# An antibody Fv against microsporidian Sm protein F

Target, Sm protein F from Microsporidia: MDQISERENPKQFLANRIGKDVKVVLKWGIEYEGILGLVDKYFNIYLKNATEIVGSETTGMVGDILIRCNNIKTIQSKSK

Starting heavy (HC) and light (LC) chains, each numbered sequentially: VH: EVQLQESGTELVKPGASVKISCKASGYNFEDYSMHWVKQRPEQGLEWIGYILPEFDLVKYNEKFKVKATLTADQSSSTAYMQLNSLTSEDSAVYFCKRYDFMLTSDEYWGQGTTLTVSS VL: DIELTQSPSSLSASLGGKVTITCKASQDISKWLGWYQHKPGKGPRLLIHYASKLVPGIPSRFRGSGSGRDYSFSISNLEGGDIATYYCLQNLRGFTFGGGTKLEIK

Predicted starting complex, target first:
């Protein structure tokens, strides 16, 4: 697998990953994995089929969620 | 009231290009994706691609990557689709559609643009 | 990419009857599937989204169901106005239409 470039600007990075699997890490450490459904102009994130991960353990399927930009620490591509 | 007004019916010769417009009103144009759909009686509906006007980002169905070019002009709230190197297989009705990724029951369609490529 | 296999390609039924159309996805699409009605001279009309949720204003005689890869759509109490071509569409990963089902009412 080739390494994904991390030098895209934030808008480009997110827009290019709509419809793809991503991991969203919140500032307090909770993580969500899901399919990136939308990024709005305020960088709020809509995930489809999201699962919640706490302390490296999957805690449950949460479905569709909207994650406010100010709560996000990092967003990562998820390897297939 | 959300409205999508497409350009009028086109009759063109093979090998030419055409640019179809979809003027949006009644909402903030940059907040929603604009999709394009091809309709032919025997092939049914085919998704061509969409544009996200805020990002000027386009996603294509692989089948249409060479045939179609999607653009948008935020100042005029208008989406465009250019079709190149026209053949009789491009004769179809082309719809624009506003799509809401957050509320997927919420769709608005243009009236359709009929393109006829005569040999 | 996700493919949708829609069956049957055409069918004929009587007024007041019931029809069922199926849509099978090439992979799990987790209910991210809609059903459209398309009549000649008009734009497509979304009837059902998220596999089974009825769009506001659509009569409850239209129904959808399914999960995973396998989805069904039915129309009960068929009316002449139901003559149309029906399409499934997946919207989990990109967008893909099924091949369509032409409904005739005899």
């Amino acid at each position: 697998m080739d390494q994904i470039s991390e030098r895209e600007n934030p808008k480009q990075f997110l827009a290019n990953r709509i419809g793809k699997d991503v991991k969203v890490v919140l500032k307090w450490g909770i993580e969500y994995e899901g399919i990136l459904g939308l990024v709005d102009k305020y960088f709020n994130i809509y995930l489809k089929n999201a699962t919640e991960i706490v302390g490296s353990e999957t805690t449950g399927m949460v479905g569709d969620i909207l994650i406010r930009c100010n709560n996000i620490k990092t967003i990562q591509s998820k390897s297939k | 009231e959300v409205q999508l007004q497409e350009s009028g019916t086109e009759l063109v010769k093979p090998g030419a290009s055409v640019k179809i417009s979809c003027k949006a009103s009644g909402y903030n144009f940059e907040d929603y994706s604009m999709h394009w759909v091809k309709q032919r009686p025997e092939q049914g509906l085919e998704w061509i691609g969409y544009i996200l006007p805020e990002f000027d980002l386009v996603k294509y169905n692989e089948k249409f990557k060479v045939k179609a070019t999607l653009t948008a002009d935020q100042s005029s709230s208008t989406a465009y689709m250019q079709l190149n190197s026209l053949t009789s297989e491009d004769s179809a009705v082309y719809f624009c559609k506003r799509y809401d990724f957050m509320l997927t029951s919420d769709e608005y369609w243009g009236q359709g643009t009929t393109l006829t490529v005569s040999s | 990419d996700i493919e949708l296999t829609q069956s049957p390609s055409s069918l004929s039924a009587s007024l007041g009857g019931k029809v069922t159309i199926t849509c099978k996805a090439s992979q799990d699409i987790s209910k991210w599937l809609g059903w459209y009605q398309h009549k000649p001279g008009k734009g497509p009309r979304l009837l059902i989204h998220y596999a089974s949720k009825l769009v506001p204003g659509i009569p409850s005689r239209f129904r959808g169901s399914g999960s995973g890869r396998d989805y069904s759509f039915s129309i009960s109490n068929l009316e002449g106005g139901d003559i149309a071509t029906y399409y499934c569409l997946q919207n989990l990963r990109g967008f893909t239409f099924g091949g369509g089902t032409k409904l005739e009412i005899k």

Binding was never measured, and all structures and outcomes here are computed predictions.

## Loops of both chains

Q: Trial 1 combines HC p.Met102Val and LC p.Trp32Arg. The starting design, our initial reference, has no reliable pose, so neither old residue has known contacts. What happens?

A: The variant is predicted to bind worse. Its placement is also uncertain, leaving no contacts to explain why.

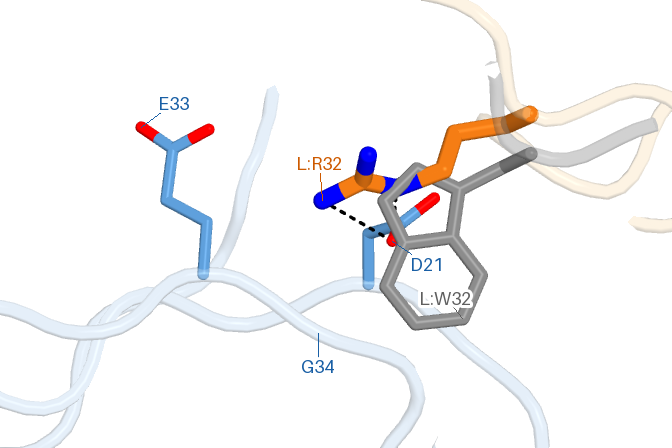
LC p.Trp32Arg near target Asp21, Glu33 and Gly34, with the old binder overlaid on the new pose (old side chain gray, new orange, target blue). Dashes in these pictures mark polar contacts in a single prediction; only those that persist from model to model count as bonds in the text.

Q: Trial 2 makes HC p.Leu52Ile, p.Met102Phe and p.Glu107Asp, again with no known contacts. How does it compare?

A: It comes out behind in the prediction. There is still no dependable pose, and no substitution can be singled out.

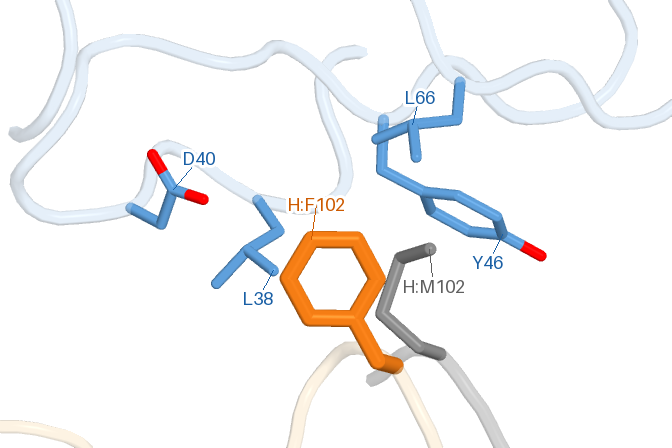
HC p.Met102Phe with target Leu38, Asp40, Tyr46 and Leu66.

Q: Trial 3 makes LC p.Asn91Glu and p.Arg93Asn, two CDR3 residues without established partners. What follows?

A: This is a poorer predicted binder. The charge becomes more negative, but without a trustworthy pose the cause is unclear. The reference stays.

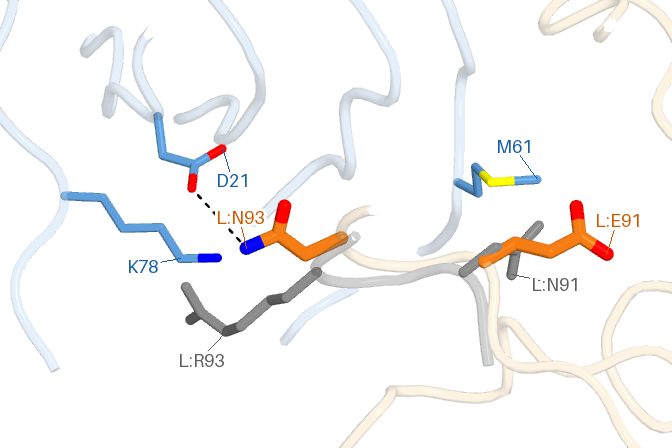
LC p.Asn91Glu and p.Arg93Asn near target Asp21, Met61 and Lys78, with the old binder overlaid on the new pose.

Q: Trial 4 makes LC p.Trp32Tyr alone, in CDR1, where the tryptophan's contacts are unknown. What does exchanging aromatics do?

A: The variant is predicted to bind better and becomes the reference. In a now credible pose, LC Tyr32 lies against target Lys48, Asn49 and Asp64, hydrogen-bonding to Asp64 and the Asn49 backbone. A ring tipped with a hydroxyl probably suits this polar patch by supplying both packing and hydrogen bonds.

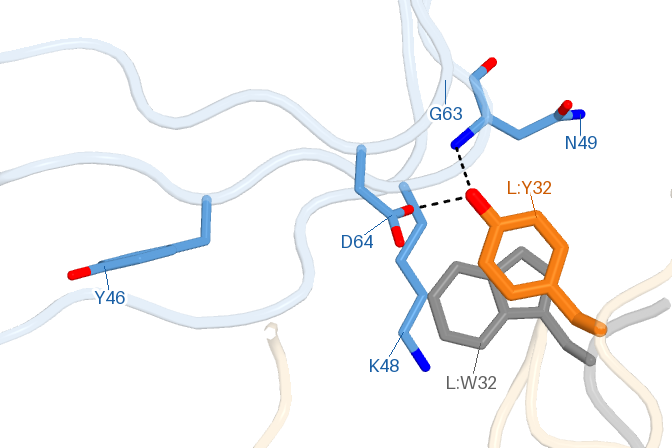
LC p.Trp32Tyr with target Lys48, Asn49 and Asp64.

## HC CDR2 and the LC loops

Q: Trial 5 makes HC p.Leu52Val, shortening a CDR2 side chain that rests on target Leu38. Does it matter?

A: Predicted binding is about the same, and the reference is kept. Valine leaves target Leu38 and only grazes Val39, suggesting that the leucine contact contributes little.

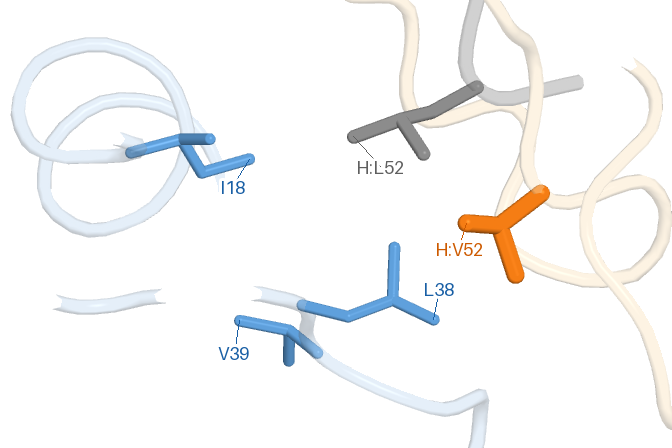
HC p.Leu52Val with target Leu38 and Val39.

Q: Trial 6 pairs HC p.Glu54Asp with LC p.Asn91Asp. The glutamate lies against target Lys41, and the asparagine's backbone hydrogen-bonds to target Lys48. How does the pair fare?

A: It comes out ahead in the prediction, and both substitutions enter the reference. HC Asp54 adds a salt bridge to its contact with target Lys41, while LC Asp91 keeps the backbone bond. Acids near lysines plausibly help, though the two effects cannot be separated.

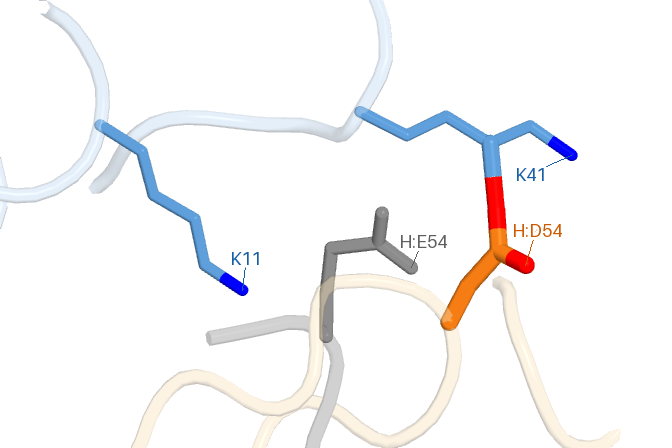
HC p.Glu54Asp with target Lys11 and Lys41.

Q: Trial 7 combines HC p.Phe55His, LC p.Tyr32Phe and LC p.Arg93Lys. HC Phe55 contacts target Lys11, Asp40, Lys41 and Phe43, and its backbone bonds to Lys11. LC Tyr32 occupies its polar patch, and LC Arg93 touches target Ile35 and forms a salt bridge with Asp21. What results?

A: The variant is predicted to bind far worse, and no reliable pose remains. Losing the tyrosine hydroxyl may matter, but so may the more polar histidine or the loss of arginine's broad charged group.

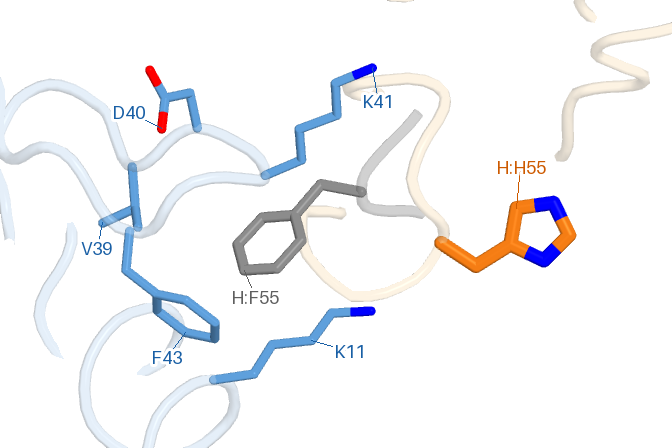
HC p.Phe55His, overlaid on the earlier pose, with target Lys11, Asp40, Lys41 and Phe43.

Q: Trial 8 makes LC p.Ser30Gly at a CDR1 serine that hydrogen-bonds to target Asn49. What is the effect?

A: A poorer predicted binder results. Glycine makes no lasting target contact, so the missing bond is the likely cost, perhaps along with a looser loop.

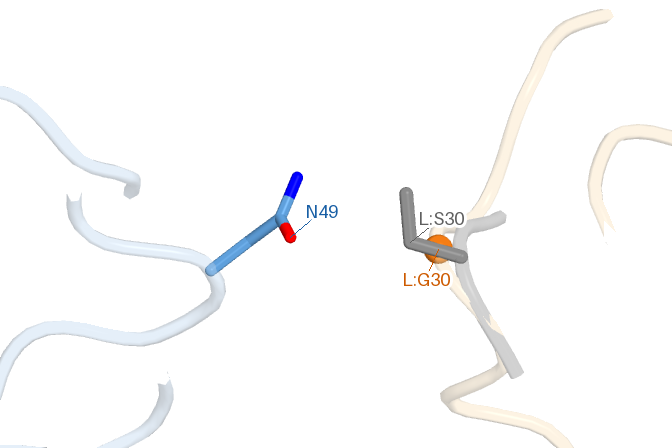
LC p.Ser30Gly with target Asn49.

Q: Trial 9 makes HC p.Phe55Arg and p.Leu57Val. The phenylalanine sits among target Lys11, Asp40, Lys41 and Phe43, and the leucine touches target Ala15. How does this compare?

A: It comes out behind in the prediction. Valine still reaches target Ala15, but arginine finds no stable partner, and HC Asp54 loses its salt bridge. A positive charge between lysines is the likelier culprit, although it is not tested alone.

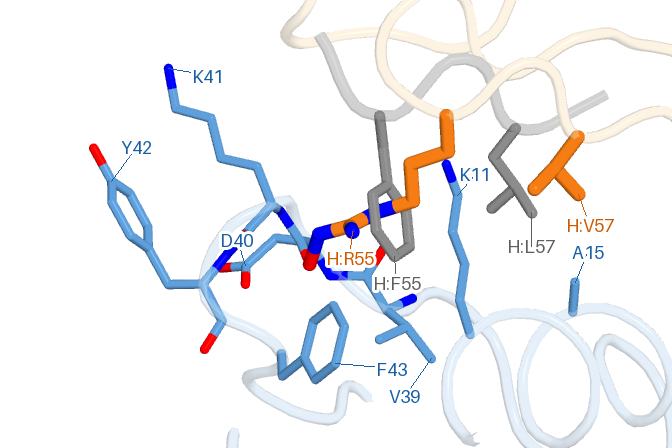
HC p.Phe55Arg and p.Leu57Val with target Lys11, Ala15, Lys41 and Phe43.

Q: Trial 10 combines HC p.Leu52His, LC p.Tyr32His and LC p.Asp91Tyr. The old residues contact, respectively, target Leu38, the patch around Asn49, and Lys48. What happens?

A: This is a far poorer predicted binder, with no dependable placement. Histidine may lack the tyrosine's reach, but any of the three changes could be responsible.

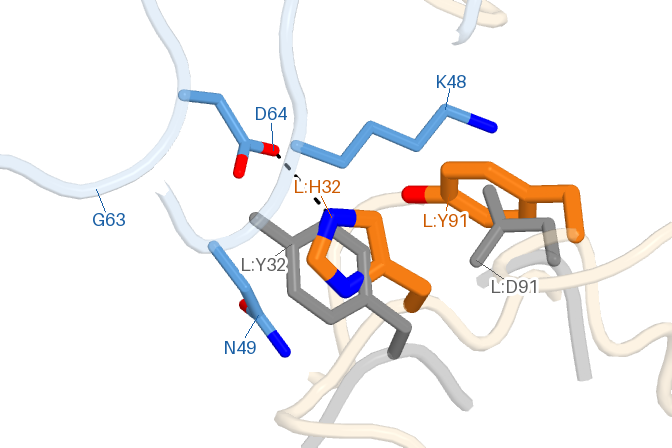
LC p.Tyr32His and p.Asp91Tyr with target Lys48, Asn49 and Asp64.

Q: Trial 11 makes only LC p.Tyr32Asn, replacing the ring that contacts target Lys48, Asn49 and Asp64 with a small amide. How does it do?

A: It falls far behind in the prediction. Asparagine hydrogen-bonds to target Lys48 but loses the tyrosine's packing and its bonds to Asn49 and Asp64. LC Leu92 now touches target Lys48, while LC Asp91 loses its backbone bond there. Polarity alone appears insufficient at this position.

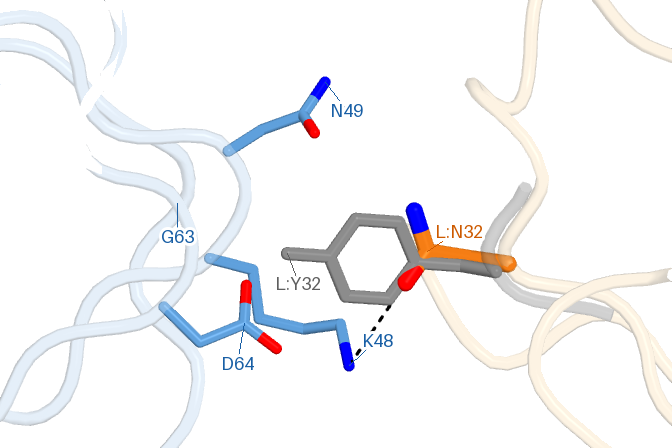
LC p.Tyr32Asn with target Lys48, Asn49 and Asp64.

Q: Trial 12 makes HC p.Leu52Ile, still on the trial 6 reference, where leucine touches target Leu38. Does the branching matter?

A: The prediction is essentially level, so leucine stays. Isoleucine touches the same residue, consistent with a site tolerant of aliphatic shapes.

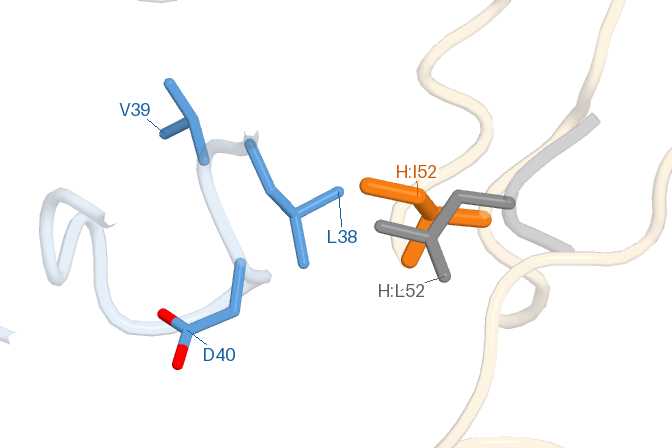
HC p.Leu52Ile with target Leu38, Val39 and Asp40.

## HC CDR3 and CDR2

Q: Trial 13 makes HC p.Met102Phe, a CDR3 substitution included in trial 2. In the reference, methionine contacts only target Tyr46. What does it do alone?

A: It gives a better predicted binder, which becomes the reference. The ring retains target Tyr46 and also reaches Asp64, Ile65 and Leu66, probably covering this largely hydrophobic surface more fully. Trial 2 differed in both background and accompanying substitutions, so it could not reveal this effect.

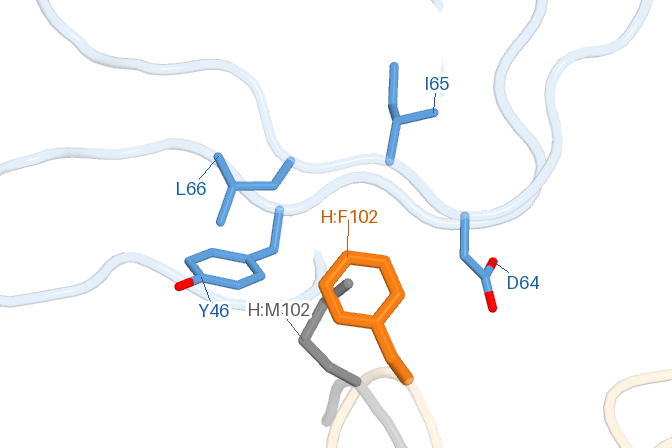
HC p.Met102Phe with target Tyr46, Asp64, Ile65 and Leu66.

Q: Trial 14 repeats HC p.Leu52Ile on this reference, where leucine now lies against target Asp40. What is the result?

A: Predicted binding hardly changes, and the substitution is not kept. Isoleucine and HC Phe101 both gain contact with target Leu38, apparently to little net effect.

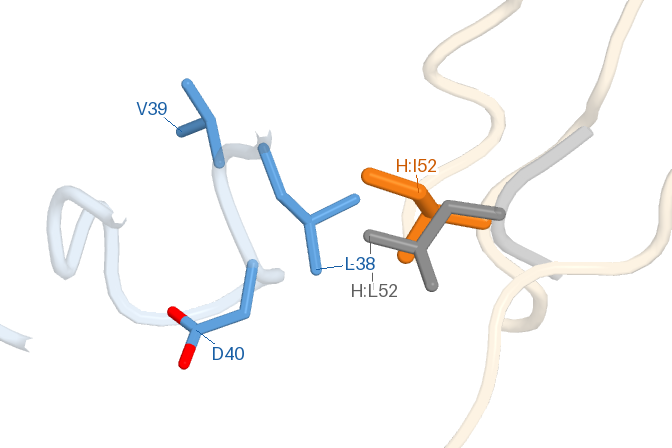
HC p.Leu52Ile with target Leu38 and Asp40.

Q: Trial 15 makes HC p.Ser105Tyr at a CDR3 position with no persistent target contact. What does a larger side chain do?

A: The variant ties with the reference in the prediction and is set aside. Tyrosine finds no steady partner either, probably because the target is out of reach.

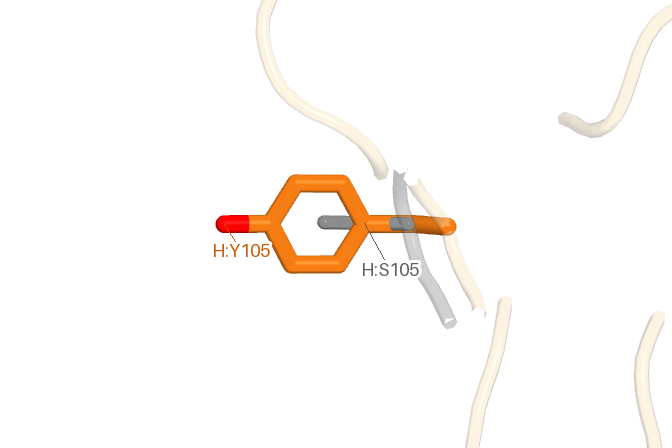
HC p.Ser105Tyr, with no target residue near enough to draw.

Q: Trial 16 combines HC p.Leu52Ile, p.Pro53Leu and p.Lys59Leu. Leucine touches target Asp40, proline has no steady contact, and lysine just brushes target Ala15 and Ile18. How does the trio fare?

A: It is predicted to bind better, and all three enter the reference. HC Leu59 settles on target Ile18, HC Ile52 and Phe101 meet target Leu38, and HC Leu53 makes no lasting contact. HC Phe55 leaves target Lys41, and two salt bridges go: HC Asp54 with target Lys41, and LC Asp91 with target Lys48. Since the isoleucine was neutral alone, hydrophobic packing at position 59 or loop freedom at position 53 may explain the gain.

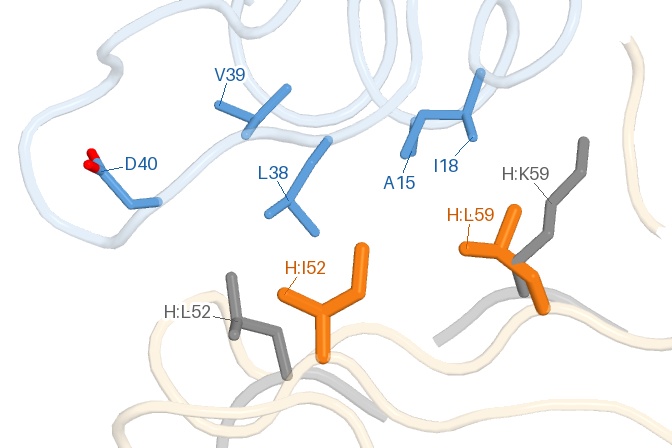
HC p.Leu52Ile and p.Lys59Leu with target Ala15, Ile18 and Leu38.

Q: Trial 17 makes HC p.Phe55Leu. The ring now contacts target Lys11, Leu14, Val39 and Phe43, with the backbone still bonded to Lys11. What follows?

A: The variant is predicted to bind worse and is dropped. Leucine keeps those contacts except target Leu14. HC Asp54 regains its salt bridge and HC Leu57 reaches target Lys11, but neither seems to compensate for a smaller side chain filling the site less well.

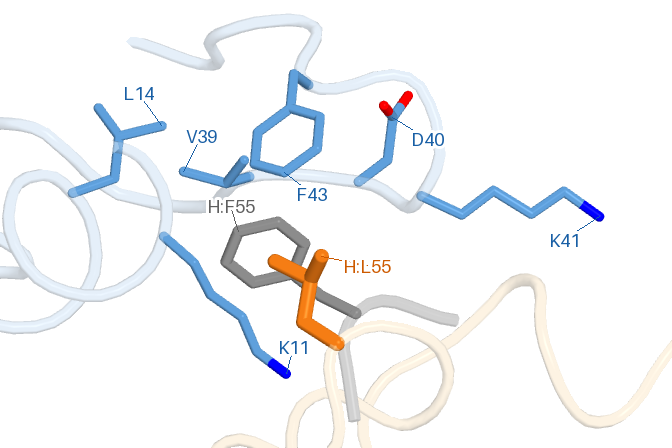
HC p.Phe55Leu with target Lys11, Leu14, Val39 and Phe43.

## The whole interface

The best design comes from trial 16. It carries HC p.Leu52Ile, p.Pro53Leu, p.Glu54Asp, p.Lys59Leu and p.Met102Phe, plus LC p.Trp32Tyr and p.Asn91Asp. It is predicted to bind far better than the start, with a confidently modelled interface.

Its sequences: VH: EVQLQESGTELVKPGASVKISCKASGYNFEDYSMHWVKQRPEQGLEWIGYIILDFDLVLYNEKFKVKATLTADQSSSTAYMQLNSLTSEDSAVYFCKRYDFFLTSDEYWGQGTTLTVSS VL: DIELTQSPSSLSASLGGKVTITCKASQDISKYLGWYQHKPGKGPRLLIHYASKLVPGIPSRFRGSGSGRDYSFSISNLEGGDIATYYCLQDLRGFTFGGGTKLEIK

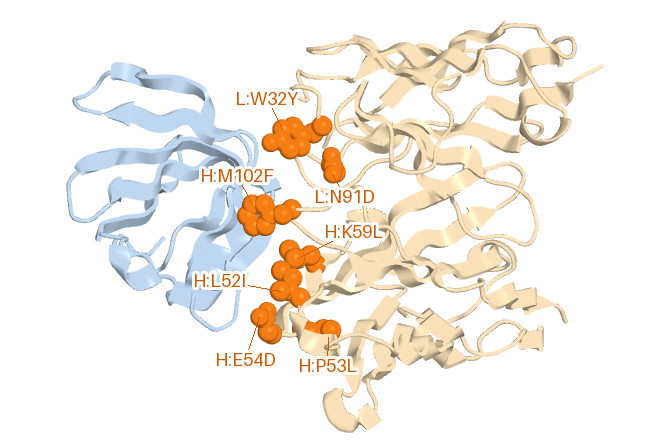
The final complex, with the target pale blue, the binder pale orange and side chains that differ from the start as orange spheres.

The predictions favor three aromatic anchors: tyrosine at LC 32 for target Lys48, Asn49 and Asp64; phenylalanine at HC 102 for target Tyr46 and Asp64 through Leu66; and phenylalanine at HC 55 for target Lys11, Leu14, Val39 and Phe43. HC Phe101, never varied, also covers target Gly37, Leu38 and Tyr46 through Lys48.

Around these, the favored design places aliphatic residues at HC 52, 57 and 59 against target Leu38, Ala15 and Ile18. LC Ser30 hydrogen-bonds to target Asn49, LC Arg93 pairs with target Asp21, and aspartates at HC 54 and LC 91 sit by target lysines, though their salt bridges appear dispensable.

The predictions argue against shrinking the rings at LC 32 or HC 55, removing the LC 30 hydroxyl and, less certainly, placing a positive charge at HC 55. Extra bulk at HC 105 brings no predicted benefit.